The target was a CHY-type domain-containing protein, with this sequence: MPKVYGATVDKETRCIHYHTPYDIIAIKFKCCEKYYPCFKCHNESEKHRPKRWHSDEFQVNAIMCGVCGHEMSIETYMMSEACPECDAHFNNRCKFHYHHYFEI

The starting binder was an antibody Fv: VH: EVQLVQSGAEVKKPGSSVKVSCKASGGTFSDSIISWVRQAPGQGLEWMGGIFLIYGETNYAQKFQGRVTITADESTSTAYMELSSLRSEDTAVYYCARKDIRRINLPISWGQGTLVTVSS VL: NFMLTQPHSVSESPGKTVTISCTRSSGSIGIRSVYWYQQRPGSAPTTVIYRNNQRPSGVPDRFSGSIDSSSNSASLTISGLKTEDEADYYCQSRDGTGRIVVFGGGTKLTVL

Modelled complex:
Amino acid sequence: MPKVYGATVDKETRCIHYHTPYDIIAIKFKCCEKYYPCFKCHNESEKHRPKRWHSDEFQVNAIMCGVCGHEMSIETYMMSEACPECDAHFNNRCKFHYHHYFEI
Amino acid sequence: EVQLVQSGAEVKKPGSSVKVSCKASGGTFSDSIISWVRQAPGQGLEWMGGIFLIYGETNYAQKFQGRVTITADESTSTAYMELSSLRSEDTAVYYCARKDIRRINLPISWGQGTLVTVSS
Amino acid sequence: NFMLTQPHSVSESPGKTVTISCTRSSGSIGIRSVYWYQQRPGSAPTTVIYRNNQRPSGVPDRFSGSIDSSSNSASLTISGLKTEDEADYYCQSRDGTGRIVVFGGGTKLTVL
């Protein structure tokens, strides 16, 4: 399981900002290639300007399920409501934050 | 390895209810996704519903919505399926099946099946 | 919702290879893991393939699973057929929400 940076509160990548049972995703940031639970964790920990993934990069495995450690592409994540491998539910409200991570 | 042991065969009258149990041994019960699947004589497998123990969330196939209730007792590591308003076409073998939400390299475990016969 | 369509029956001679298809009617076959179950007469199902192409311990390596995105299907392939492989085979996957389970209609394999 890759290292997850930021203000995590459990082993399943929940953080101080987002910690409902459904907040189980970590995102690899294009700018530093580190996994963070959310954009707030990244921006509070890093001094560099965040960079978003371009739509032609959505095949990159930049999403990790914190429950089982499965890494998936951005495209697969955006098309899914639950982890493809363990079936743990994603937080459906995360789509309103996609613009922090992805150029859509 | 997780083993699933189901309750014994039952004979029921039309209009009554049946509650089938599924006791898990081994593994971490709270990590279970448990499905209930039935098989009428000579027919295929039909999913009825399931429970995600980590969320306490149940989901039902539309066909059974309103007649099936799935519950679990974590203290006894046992899941239950109750089917109400029984009809003769509910005669089937009822299976429980378990997936581990955290240990994805483990296969689905199946119970031995419970025959429920509905006859007048 | 969607359907998983399997052939009703397949047959092949001992020592030969058989492939059982499982075609998904809507949504991508590749988004959700596909499972394969073997059911011998009078017995509970057992898992022969999980997560598309993984074999449980004790399942012979002549059993294999694959995904074909172009036909939107999964396949179970059994090589070196033995008479003990004669059984019903079911594929299974979940819908896009991960909450609803769908089984294929089942395939009766006869080994002649």

Every structure and outcome here was computed, so statements about binding are predictions with no affinity measurements behind them.

The first variant changed L:arginine 32 to methionine, in CDR-L1 (H: and L: mark the heavy and light chains, target residues have no prefix, and numbering is sequential along each chain). The arginine had hydrogen-bonded to the backbone of Ala82 and Cys83 and formed a salt bridge with Asp87. The variant came out ahead in the prediction and became the running best. Methionine lay against Cys83 and Pro84, L:Arg51 gained packing on Glu85, and new backbone hydrogen bonds joined L:Ser33 to Pro84 and L:Gly96 to Glu81. A flexible nonpolar side chain may have let the surrounding loops settle better, outweighing the lost salt bridge.

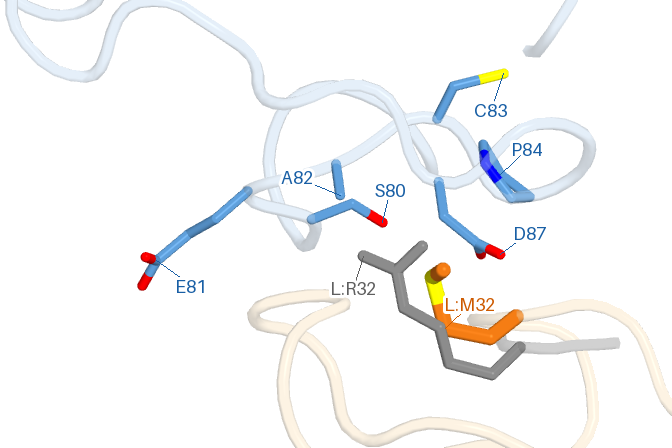
L:arginine 32 to methionine near Ala82, Cys83, Pro84 and Asp87, with the old side chain gray, the new one orange and target residues blue. Throughout, dashed lines are the polar contacts of just the one model drawn; some don't hold up in repeat predictions, and the text doesn't count them.

Next came H:isoleucine 33 to alanine, H:phenylalanine 52 to tyrosine and H:aspartate 100 to serine, one in each heavy-chain CDR. The isoleucine had grazed Cys86 and Asp87, the phenylalanine had rested on Asp87 and His89, and the aspartate had no consistent target partner. This combination fell far behind. It could not be placed reliably on the target, so there were no contacts to show which mutation was responsible.

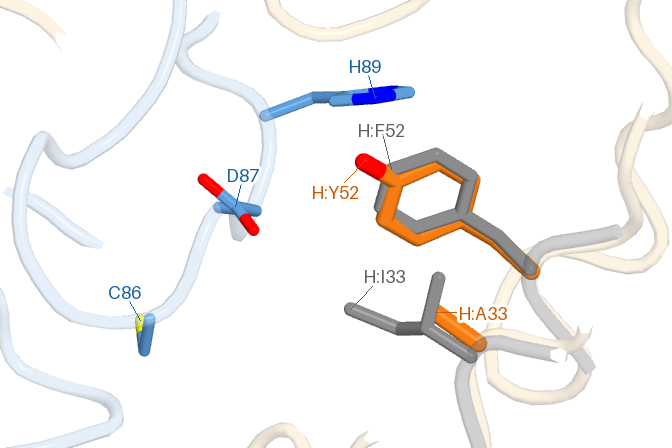
H:phenylalanine 52 to tyrosine and H:isoleucine 33 to alanine, beside Cys86, Asp87 and His89.

In CDR-H2, a single mutation took H:tyrosine 55 to phenylalanine. The tyrosine had packed against Tyr22 and His89 and hydrogen-bonded to the His89 backbone. The prediction put the variant far behind, with no dependable bound structure. Since phenylalanine lacks only the hydroxyl, that group's hydrogen bond was probably an important anchor.

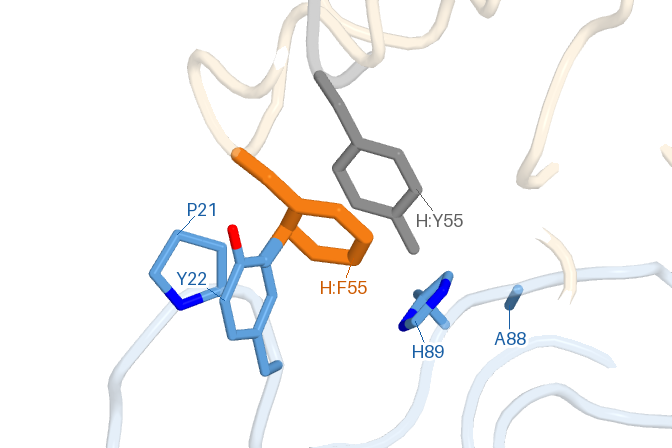
H:tyrosine 55 to phenylalanine, with Pro21, Tyr22, Ala88 and His89.

The following variant combined H:isoleucine 33 to lysine, H:phenylalanine 52 to tyrosine and, in CDR-L3, L:glycine 96 to serine. The isoleucine had only brushed Cys86 and Asp87, the ring had covered Asp87 and His89, and the glycine had shared a backbone hydrogen bond with Glu81. It came out ahead, and all three mutations entered the running best. H:Lys33 formed a salt bridge with Asp87. H:Tyr52 packed along Cys86 through Ala88 and hydrogen-bonded to the backbone at both ends of that stretch, while L:Ser96 added a bond to Glu81. CDR-H3 gave up some packing on Cys86 and Ala88 but gained contacts with Val67 and His70. The positive charge beside Asp87 plausibly helped, though this variant alone could not divide the credit.

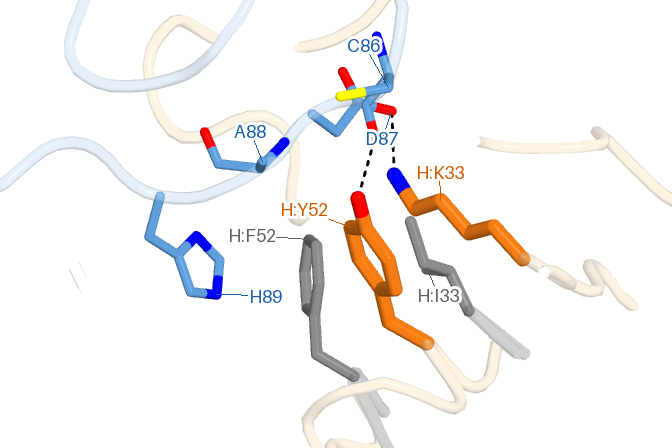
H:phenylalanine 52 to tyrosine and H:isoleucine 33 to lysine, alongside Cys86, Asp87, Ala88 and His89.

Then came L:serine 96 to asparagine. The serine had held Glu81 through both backbone and side chain. The two designs finished about level, and serine stayed. Asparagine kept only the backbone hydrogen bond, which suggested that the side-chain bond contributed little.

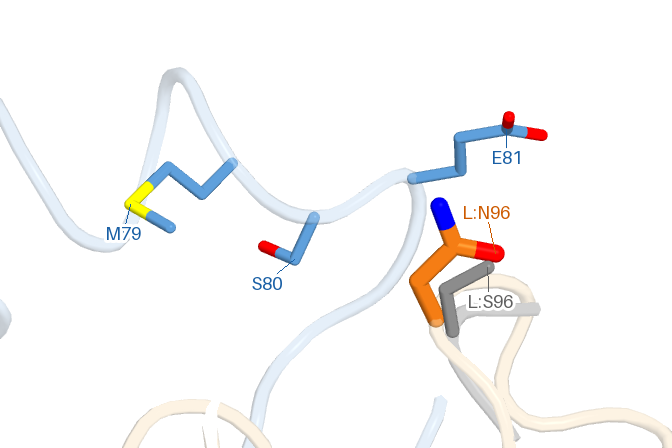
L:serine 96 to asparagine, near Met79, Ser80 and Glu81.

In CDR-H3, the next mutation was H:arginine 102 to histidine. The arginine had made a salt bridge with Glu12 and a hydrogen bond to the Val67 backbone. This variant came out behind the running best. Histidine still hydrogen-bonded to Glu12 and leaned on Val67, but a shorter, mostly uncharged side chain was probably only a partial substitute for the ion pair.

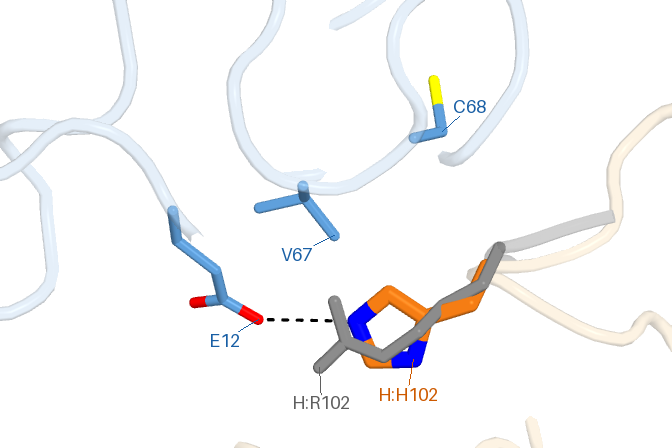
H:arginine 102 to histidine, with Glu12, Val67 and Cys68.

Another variant brought together H:tyrosine 52 to leucine, L:methionine 32 to isoleucine and L:serine 33 to arginine. The tyrosine had engaged Cys86 through Ala88, the methionine had sat on Pro84, and the serine had hydrogen-bonded to Glu85 and the Pro84 backbone. In the prediction it trailed by a wide margin, and its position on the target was uncertain. Losing the aromatic ring, adding a branch near the backbone or crowding a serine's space with arginine could each have contributed.

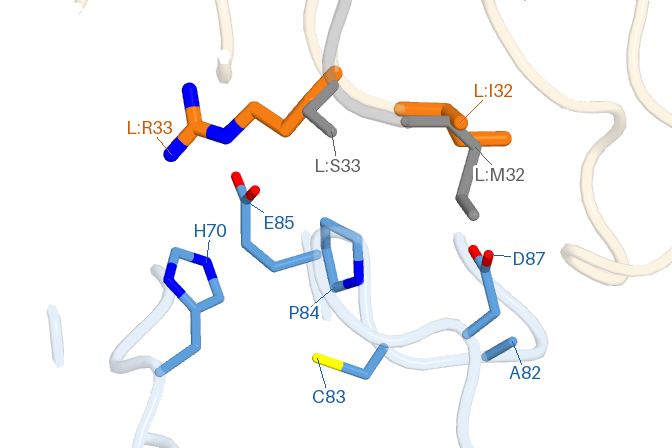
L:serine 33 to arginine and L:methionine 32 to isoleucine, superimposed on the earlier design's pose near His70, Pro84 and Glu85.

H:lysine 33 to threonine, H:tyrosine 52 to phenylalanine and H:proline 107 to phenylalanine were then tried together. The lysine had paired with Asp87 and the tyrosine with the backbone on either side of it, while the CDR-H3 proline had no lasting target contact. The result lay far behind the running best. No trustworthy complex emerged. Both the lysine's charge and the tyrosine's hydroxyl were gone, but replacing the proline might also have reshaped its loop.

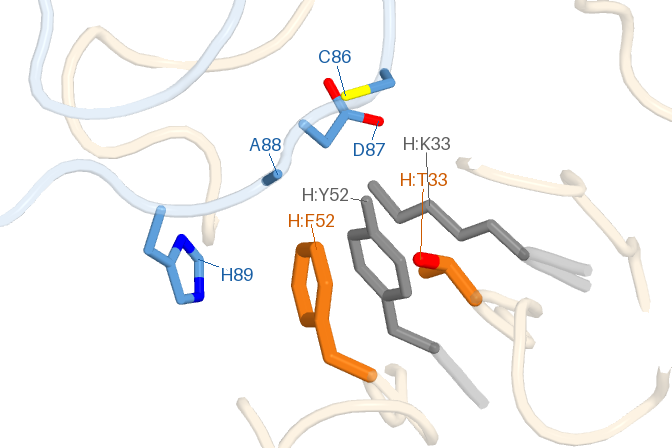
H:tyrosine 52 to phenylalanine and H:lysine 33 to threonine, around Cys86, Asp87, Ala88 and His89.

The next variant changed H:arginine 102 to valine, again replacing the partner of Glu12 and the Val67 backbone. It came out far behind in the prediction, without a convincing binding arrangement. Valine's side chain offers neither charge nor hydrogen bonds, which may be why it cost more than histidine had.

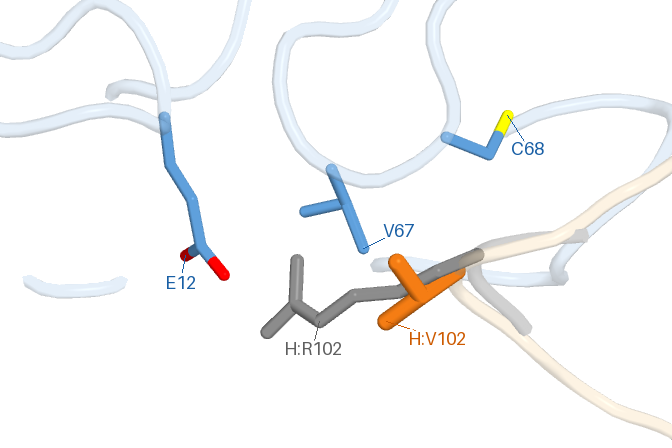
H:arginine 102 to valine, overlaid on the earlier design's pose beside Glu12, Val67 and Cys68.

On its own, H:lysine 33 to alanine altered the CDR-H1 residue that had lain against Asp87 and paired with its charge. The prediction left this variant far behind and could not settle where it bound. With nothing else changed, the lysine evidently mattered in this design. The salt bridge was the likeliest reason, though alanine also fills less space than either lysine or the original isoleucine.

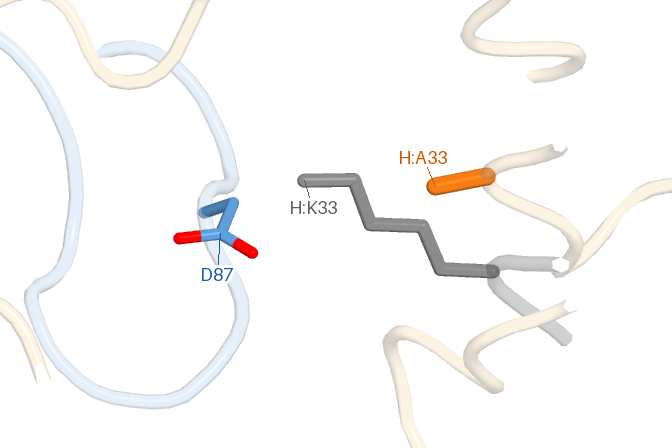
H:lysine 33 to alanine, next to Asp87.

A further set comprised H:isoleucine 54 to glutamate in CDR-H2, with L:arginine 94 to serine and L:glycine 98 to alanine in CDR-L3. The isoleucine had skimmed Val67, and the glycine Ala82 and Asp87. The arginine had bonded to the Pro84 backbone and formed a salt bridge with Asp87. This variant ended far behind. Neither new light-chain residue kept a steady hold on the target, L:Ser33 lost its backbone-to-backbone bond with Pro84, and H:Glu54 sat close to Glu12. Lost attraction at one acidic residue and new repulsion at another probably added up.

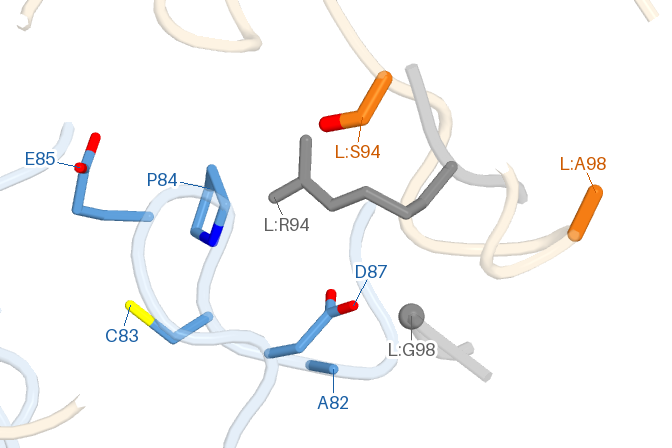
L:arginine 94 to serine and L:glycine 98 to alanine, near Ala82, Pro84 and Asp87.

Next were H:glycine 56 to aspartate in CDR-H2, L:serine 28 to threonine in CDR-L1 and L:asparagine 52 to serine in CDR-L2. L:Ser28 had made glancing contact with Met79, and the other two had no regular partner on the target. The variant moved ahead in the prediction and became the running best. L:Thr28 now packed on Met79, in a target helix, while H:Asp56 and L:Ser52 remained unengaged. Threonine's extra methyl group may have suited that nonpolar side chain, although indirect effects of the other mutations could not be excluded.

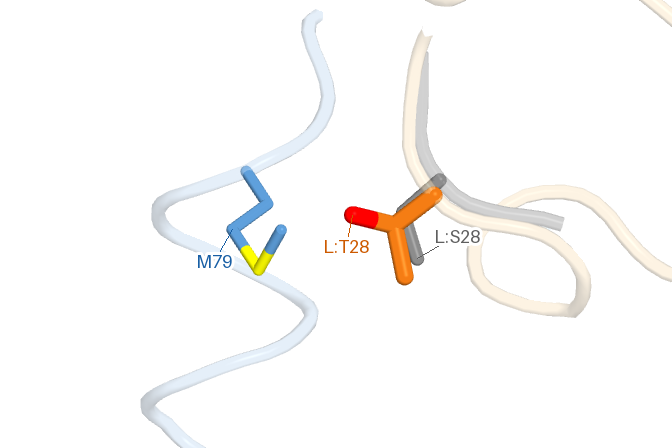
L:serine 28 to threonine, beside Met79.

In the same CDR-L1 loop came L:isoleucine 31 to phenylalanine. The isoleucine had nestled against the helical residues Thr76 and Met79. This one came out behind. The ring kept both contacts and reached Glu75, but L:Thr28 lost its packing on Met79. The larger side chain seemed to gain surface at its neighbor's expense.

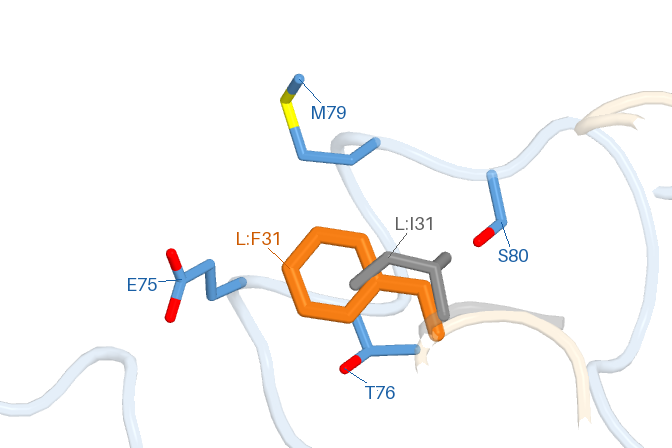
L:isoleucine 31 to phenylalanine, with Glu75, Thr76, Met79 and Ser80.

L:isoleucine 31 to phenylalanine then appeared with H:lysine 33 to histidine and L:glycine 98 to alanine. The isoleucine had met Thr76 and Met79, the lysine had paired with Asp87, and the glycine had lightly touched Ala82 and Asp87. Together they put the variant far behind. The phenylalanine sat as before, but H:His33 and L:Ala98 made no stable target contact, and H:Tyr52 lost its hydrogen bonds to Cys86 and Ala88. Disruption around Asp87 probably explained why the drop exceeded that from phenylalanine alone.

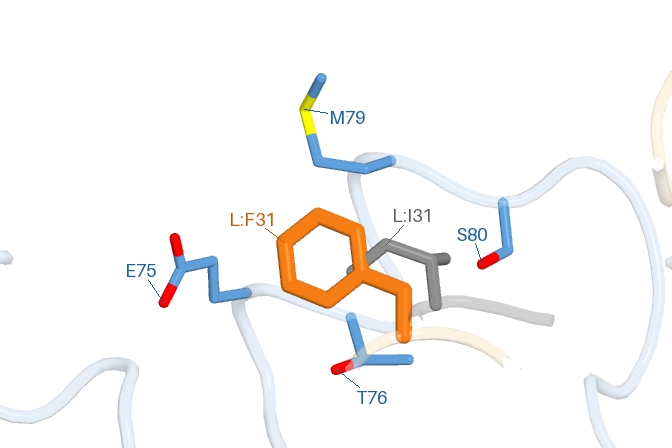
L:isoleucine 31 to phenylalanine within the combined variant, near Glu75, Thr76, Met79 and Ser80.

Another single mutation turned H:arginine 102 to isoleucine, at the position that had linked Glu12 and the Val67 backbone. The prediction placed it far behind the running best. Isoleucine rested on Val67 but left Glu12 without its salt bridge, and H:Tyr52 lost its packing on Cys86. Taken with histidine and valine, this suggested that nonpolar contact could not replace a polar link to Glu12.

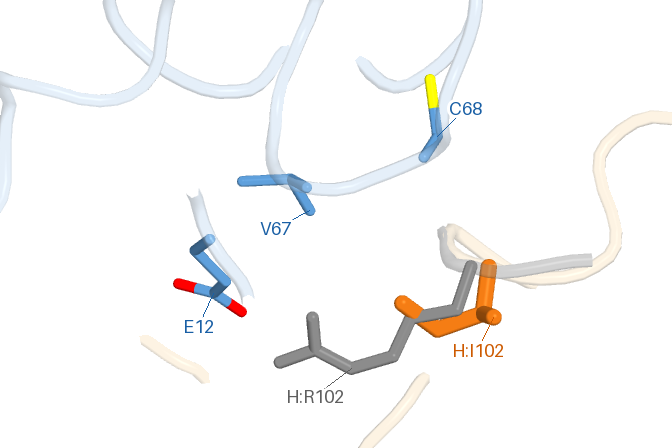
H:arginine 102 to isoleucine, alongside Glu12, Val67 and Cys68.

The next combination was H:isoleucine 101 to glycine, L:arginine 51 to glutamine and L:arginine 99 to asparagine. The CDR-H3 isoleucine had brushed Val67, Cys68 and Cys86. L:Arg51, in CDR-L2, had hydrogen-bonded to His70 and formed a salt bridge with Glu85, and L:Arg99, in CDR-L3, had lain against His89. The variant dropped far behind. Glutamine retained only packing on Glu85, while glycine and asparagine made marginal contacts. H:Lys33 and H:Tyr52 also lost some of their hold on Asp87 and Ala88. Removing positive charges facing an acidic surface was a likely cause, perhaps compounded by a more flexible CDR-H3.

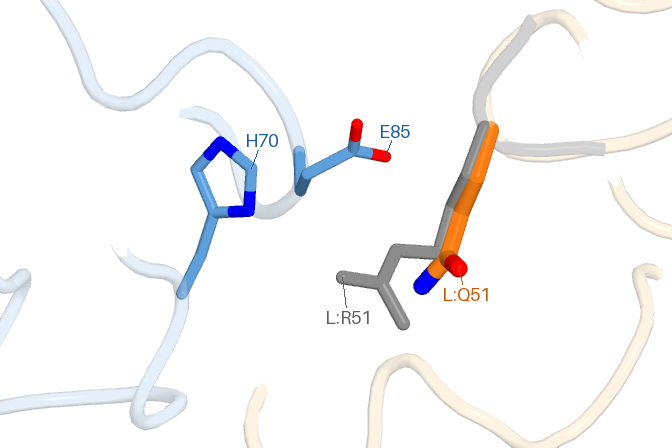
L:arginine 51 to glutamine, with His70 and Glu85.

H:tyrosine 52 to phenylalanine was also tried alone. The tyrosine had covered Cys86 through Ala88 and hydrogen-bonded to the backbone of both. The prediction was roughly a tie, so the running best kept tyrosine. Phenylalanine packed on Asp87 and Ala88 without those bonds. The hydroxyl thus appeared dispensable here, unlike that of H:Tyr55, and the earlier gain that accompanied H:Tyr52 probably owed more to H:Lys33.

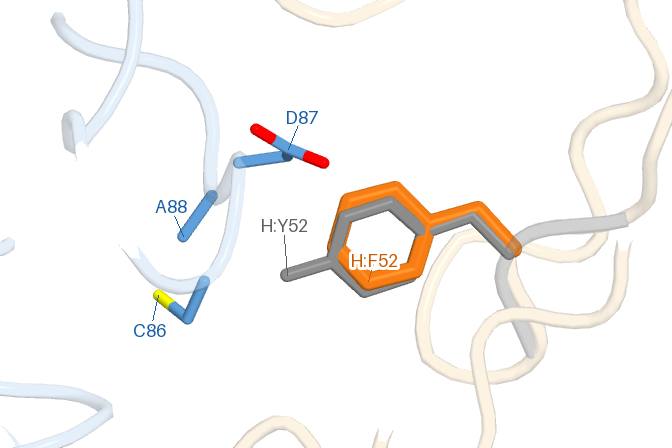
H:tyrosine 52 to phenylalanine, beside Cys86, Asp87 and Ala88.

The best design overall carried H:Lys33, H:Tyr52, H:Asp56, L:Thr28, L:Met32, L:Ser52 and L:Ser96. It came out far ahead of the start in the prediction, with a confidently modelled interface and this sequence: VH: EVQLVQSGAEVKKPGSSVKVSCKASGGTFSDSKISWVRQAPGQGLEWMGGIYLIYDETNYAQKFQGRVTITADESTSTAYMELSSLRSEDTAVYYCARKDIRRINLPISWGQGTLVTVSS VL: NFMLTQPHSVSESPGKTVTISCTRSSGTIGIMSVYWYQQRPGSAPTTVIYRSNQRPSGVPDRFSGSIDSSSNSASLTISGLKTEDEADYYCQSRDSTGRIVVFGGGTKLTVL

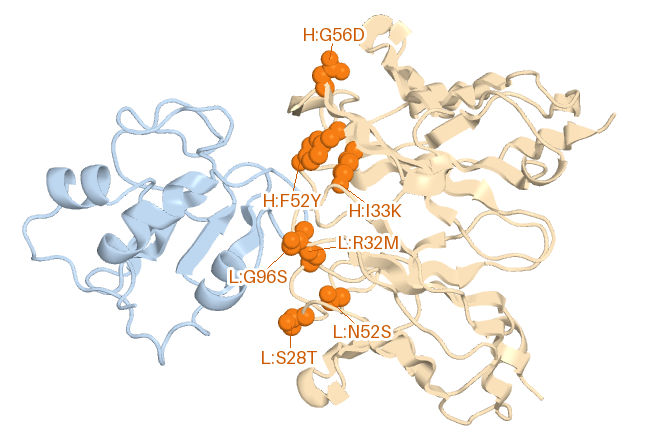
The whole final complex, with the target pale blue, the binder pale orange and side chains that differ from the start as orange spheres.

Above all, the predictions favored long, positively charged side chains facing the target's acidic loop residues: H:Lys33, H:Lys99 and L:Arg94 at Asp87, L:Arg51 at Glu85, and H:Arg102 at Glu12. Single mutations supported H:Lys33 and H:Arg102, while the case for the others rested on contacts or combined mutations. Placement mattered as well as charge, since L:Met32 against Pro84 was preferred to an arginine that reached Asp87.

Around those charges, they favored H:Tyr55 with its hydroxyl for the His89 backbone, and accepted either tyrosine or phenylalanine at H:52 and either serine or asparagine at L:96. Modest branched side chains, L:Thr28 and L:Ile31, appeared to suit the helical surface at Thr76 and Met79. The predictions argued against short or uncharged replacements for H:Lys33 and H:Arg102, removal of the H:Tyr55 hydroxyl, and a bulky ring at L:31. Less certainly, they also argued against an acidic residue near Glu12 and against giving up the light-chain arginines facing Glu85, Asp87 and His89.